Q: The target is a GNAT family acetyltransferase from Weissella.

Target sequence: MEVFVRPADRQDAVKLMGLLFQLQDESSTFMIAQDPETIEATDEADNIDILQTTTNNIMLVSATEEGQLVGLASAAAKPGQPRVAEIGVAVLADYQGNGLAQAMISEILNWAITFSSVNQLVLTVQTINEIAIHIYEKMGFKRIAGSESEIMNSDQKLVPAFDMAWTVND

Starting nanobody, numbered sequentially: EVQLVESGGGLVQAGGSLRLSCVASGIKVSKTSMAWYRQPPGNERDWVATILFLLGQYADSVKGRFTVSRDNAKNTLYLQMNSLEPEDTATYYCWDDNNGIWGQGTLVTVSS

A: All structures and binding effects here are computed predictions, not laboratory measurements.

Q: The first step puts tyrosine in place of Leu54 and phenylalanine in place of Leu55, in the nanobody's CDR2. What happens?

A: The pair is predicted to improve binding and gives the new parent sequence. Tyr54 keeps leucine's backbone hydrogen bond to target Ala33 and packing on Leu20, while adding a hydrogen bond to Glu44. Phe55 stays against target Phe30 and trades Leu20 for Leu72. Aromatic rings plausibly suit this largely hydrophobic surface, though the pose also shifts.

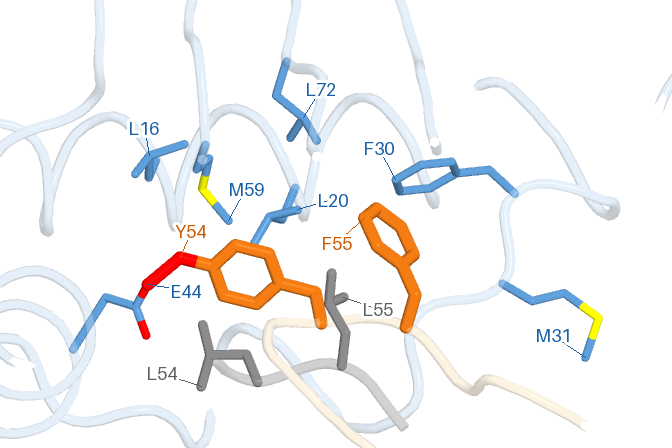
Tyr54 and Phe55 near target Leu20, Phe30 and Glu44, with old side chains gray, new ones orange and target residues blue. Dashes in these pictures mark polar contacts in a single prediction; the text follows the consensus of the predictions, so the two can differ.

Q: What about tyrosine in place of Phe53 and threonine in place of Tyr54?

A: This ranks far lower, and no reliable complex emerges. Phe53 lies against target Leu51, Met59 and Ala76, where a hydroxyl may be unwelcome, and threonine is probably too short to replace Tyr54's contacts.

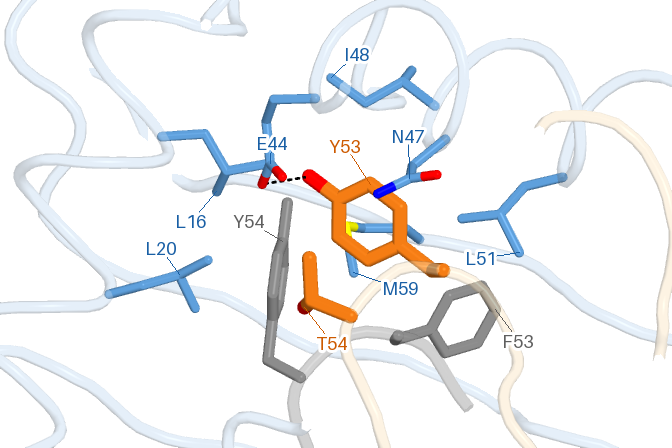
Tyr53 and Thr54 with target Glu44, Leu51 and Met59.

Q: And glycine in place of Leu52, with histidine in place of Phe53?

A: Binding is predicted to weaken. Gly52 loses leucine's contact with target Ala76. His53 keeps target Leu51 and Met59 and meets Asn47, but leaves Asn57, Ser74 and Ala76. Reduced hydrophobic packing may be the cost.

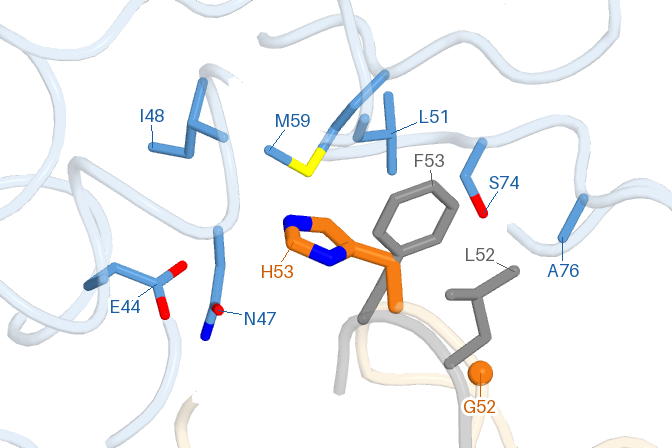
Gly52 and His53 with target Leu51, Met59 and Ala76.

Q: Threonine in place of Leu52 and arginine in place of Gly56?

A: These swaps are predicted to impair binding severely, leaving the pose uncertain. Gly56 only grazes target Ala33, so arginine may lack room, while threonine offers target Ala76 a more polar partner.

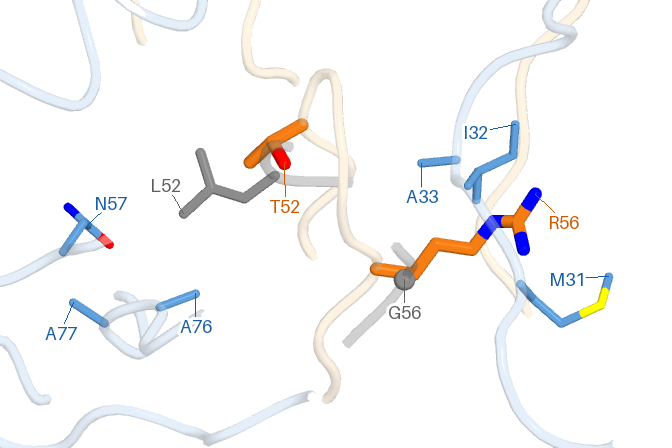
Thr52 and Arg56 with target Ala33 and Ala76.

Q: How does methionine in place of Ile51 fare, with tyrosine in place of Phe53?

A: It ranks much lower, without a dependable pose. Ile51 rests on target Ala33 in the parent sequence. Both Tyr53 variants fall sharply, casting suspicion on the hydroxyl, but neither isolates it.

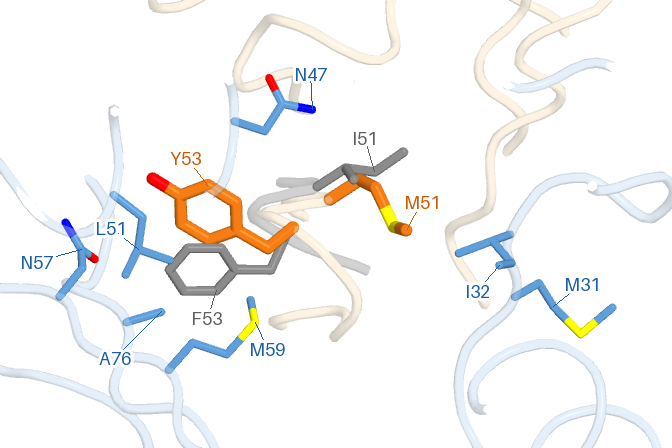
Met51 and Tyr53 with target Ile32, Leu51 and Met59.

Q: Suppose CDR2 takes alanine in place of Thr50 and arginine in place of Tyr54?

A: Predicted binding diminishes greatly, and the placement is unresolved. Thr50 only brushes target Pro79. Arginine could pair with target Glu44, but its charge may sit badly beside Leu20 and Met59.

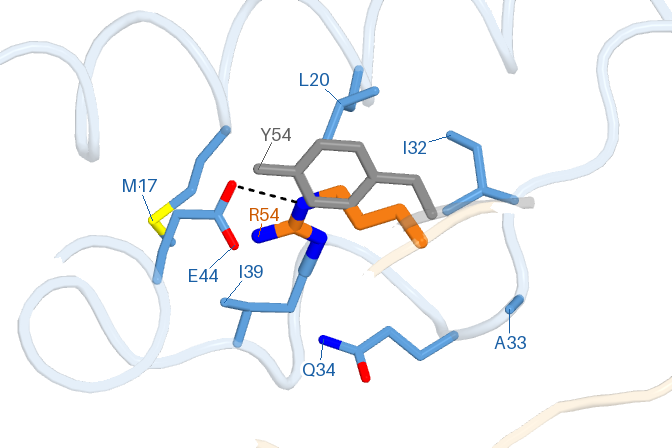
Arg54 with target Leu20, Ile39 and Glu44.

Q: What of alanine in place of Ser30, in CDR1, and valine in place of Leu52?

A: The ranking is essentially unchanged, so the parent sequence stays. Ala30 loses serine's hydrogen bond to target Asp43 but keeps the backbone bond to Asn47. Val52 still touches target Ala76, and the nanobody's Lys31 gains a possibly compensating salt bridge to Asp43.

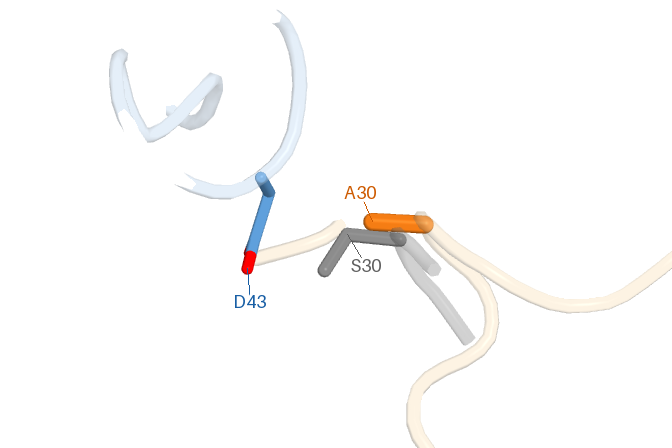
Ala30 with target Asp43.

Q: Arginine in place of Tyr54, now with histidine in place of Gly56?

A: This ranks far lower, with no trustworthy pose. The ring that packs on target Leu20 and Met59 is gone, and histidine may crowd target Ala33.

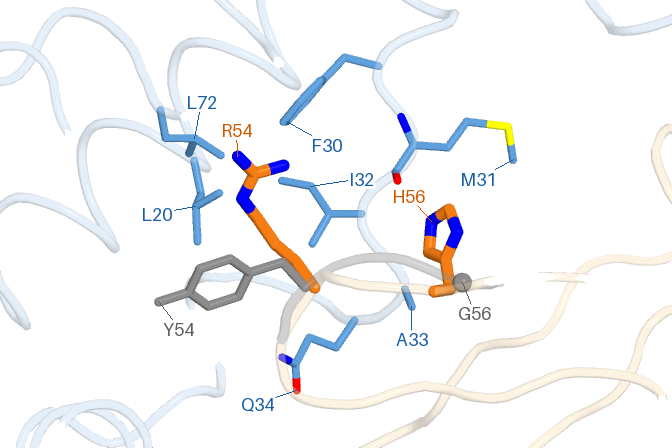
Arg54 and His56, laid onto the parent's pose, with target Leu20 and Ala33.

Q: What follows from arginine in place of Lys31 and leucine in place of Tyr54?

A: The design is predicted to bind much more weakly, and its pose is unclear. Arginine preserves the charge Lys31 offers target Asp46, whereas leucine cannot make tyrosine's side-chain hydrogen bond to target Glu44. Yet the starting design has Leu54 too, so the contacts don't explain so steep a fall.

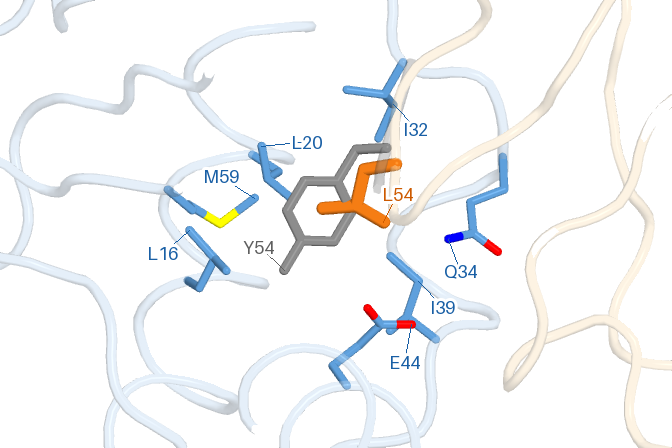
Leu54 with target Leu20, Glu44 and Met59.

Q: And methionine in place of Phe53, with leucine in place of Gln57?

A: Predicted binding holds about level, and neither swap is kept. Met53 retains target Leu51 and Met59 but loses Ser74 and Ala76. Leu57 trades glutamine's hydrogen bond to the target's Ala76 backbone for packing on that residue. Gains and losses may cancel.

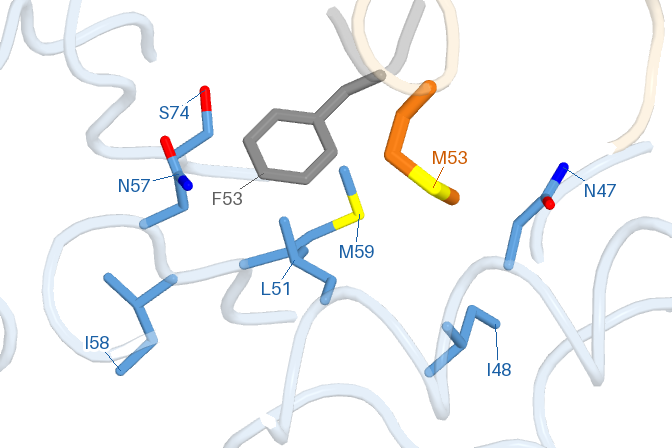
Met53 with target Asn47, Leu51 and Met59.

Q: Serine in place of Tyr54 and leucine in place of Phe55?

A: The variant ranks far lower and has no convincing placement. Both rings disappear, probably thinning the packing on target Leu20, Met59, Phe30 and Leu72.

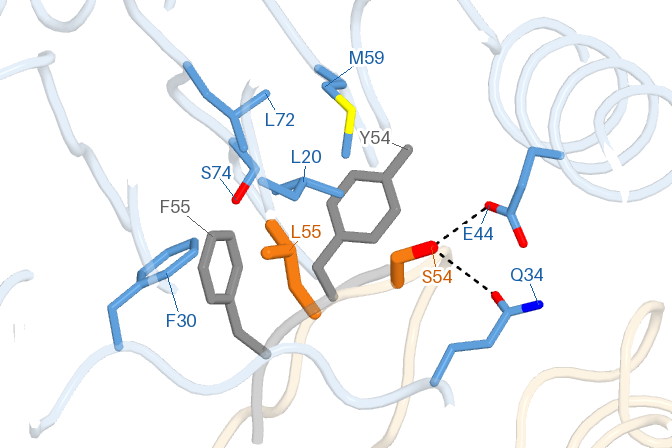
Ser54 and Leu55 with target Leu20, Phe30 and Leu72.

Q: How about isoleucine in place of Leu52 and methionine in place of Phe53?

A: Together they are predicted to boost binding, and both enter the parent sequence. Ile52 keeps target Ala76, while Met53 covers target Leu51, Met59, Ser74 and Ala76, much as phenylalanine does. The nanobody's Lys31 gains a salt bridge to target Asp43 as its Ser30 loses a hydrogen bond there. A flexible chain may fit more snugly, but neither swap is isolated.

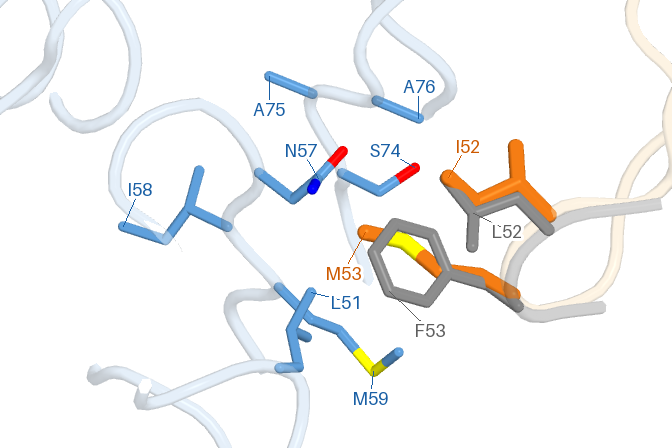
Ile52 and Met53 with target Leu51, Met59 and Ala76.

Q: What does glycine in place of Lys31 do, with phenylalanine in place of Gly56?

A: It is predicted to diminish binding sharply, with no settled pose. Glycine cannot form lysine's salt bridges to target Asp43 and Asp46, and position 56 again receives a bulky group that may not fit.

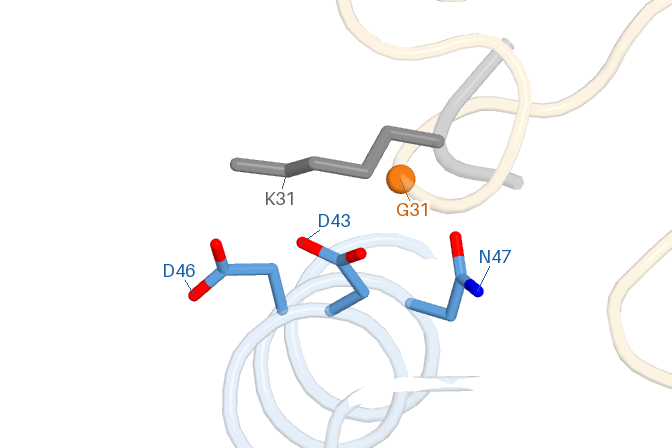
Gly31 with target Asp43 and Asp46.

Q: Histidine in place of Tyr54 and asparagine in place of Phe55?

A: This ranks much lower. His54 keeps tyrosine's packing and its hydrogen bonds to target Ala33 and Glu44. Asn55, however, loses target Phe30 and Leu72 and merely skims the surface, making it the likelier cause.

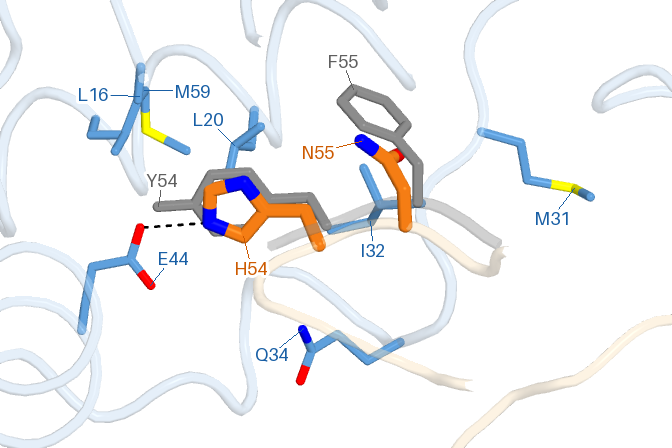
His54 and Asn55 with target Leu20, Met31 and Glu44.

Q: And asparagine in place of Ser30, with tryptophan in place of Phe55?

A: The pair is predicted to impair binding. Asn30 keeps the backbone bond to target Asn47, and Trp55 adds target Gly88 to Phe30 and Leu72. The nanobody's Lys63 loses its hydrogen bond to target Thr124, but the contacts offer no clear explanation.

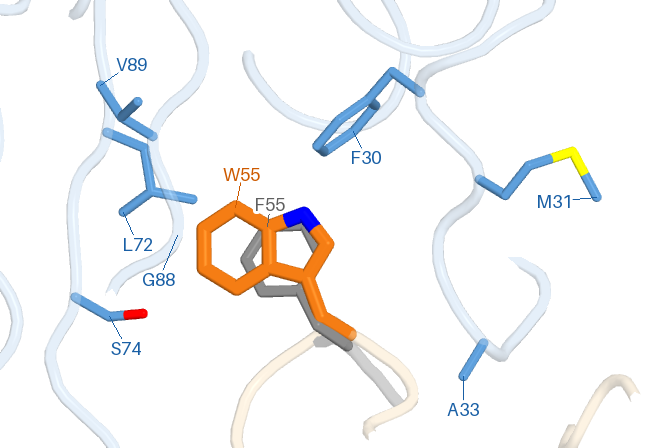
Trp55 with target Phe30, Leu72 and Gly88.

Q: Phenylalanine in place of Met53 and leucine in place of Phe55?

A: Restoring these starting residues ranks lower. Phe53 picks up target Asn47 but loses Ser74 and Ala76, Leu55 leaves target Phe30 and Leu72, and the nanobody's Ile52 lifts off Ala76. CDR2 seems less well seated.

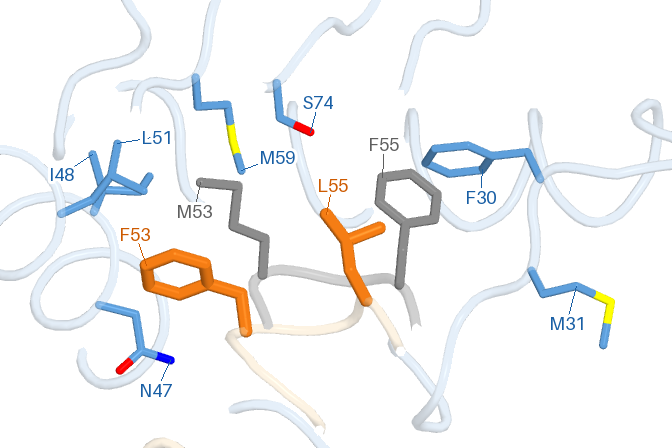
Phe53 and Leu55 with target Phe30, Leu51 and Met59.

Q: What about arginine in place of Lys31 and glutamine in place of Ser33, both in CDR1?

A: The design is predicted to bind more tightly and becomes the parent sequence. Arg31 keeps the salt bridges to target Asp43 and Asp46 and now packs against both, perhaps through its broader charged group. Gln33, like serine, makes no lasting target contact, though it could act indirectly. Arg31 also appears in the much lower-ranked Leu54 variant, so it guarantees nothing.

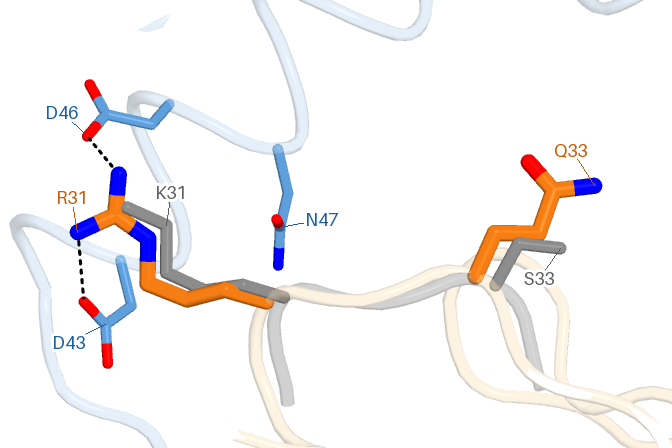
Arg31 and Gln33 with target Asp43, Asp46 and Asn47.

Q: Which design is best overall?

A: The one carrying Arg31, Gln33, Ile52, Met53, Tyr54 and Phe55. It ranks far higher than the start, with a moderately confident predicted interface.

Final sequence: EVQLVESGGGLVQAGGSLRLSCVASGIKVSRTQMAWYRQPPGNERDWVATIIMYFGQYADSVKGRFTVSRDNAKNTLYLQMNSLEPEDTATYYCWDDNNGIWGQGTLVTVSS

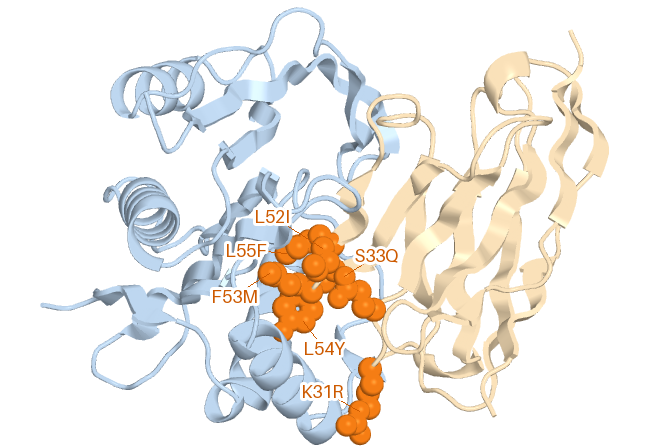
The final complex, with the target pale blue, the nanobody pale orange and side chains that differ from the start as orange spheres.

Q: What does this target want from a binder?

A: The predictions favor a hydrophobic CDR2: a branched aliphatic residue at 52 against target Ala76, methionine at 53 over Leu51 and Met59, tyrosine at 54 to pack on Leu20 and hydrogen-bond to Glu44, and phenylalanine at 55 against Phe30 and Leu72. In CDR1, they favor a positive charge at 31, facing target Asp43 and Asp46.

They disfavor tyrosine or histidine at 53, replacing Tyr54 or Phe55, putting bulk at Gly56, and glycine at 31 or 52. Because every swap comes paired with another, these preferences for single positions remain inferences.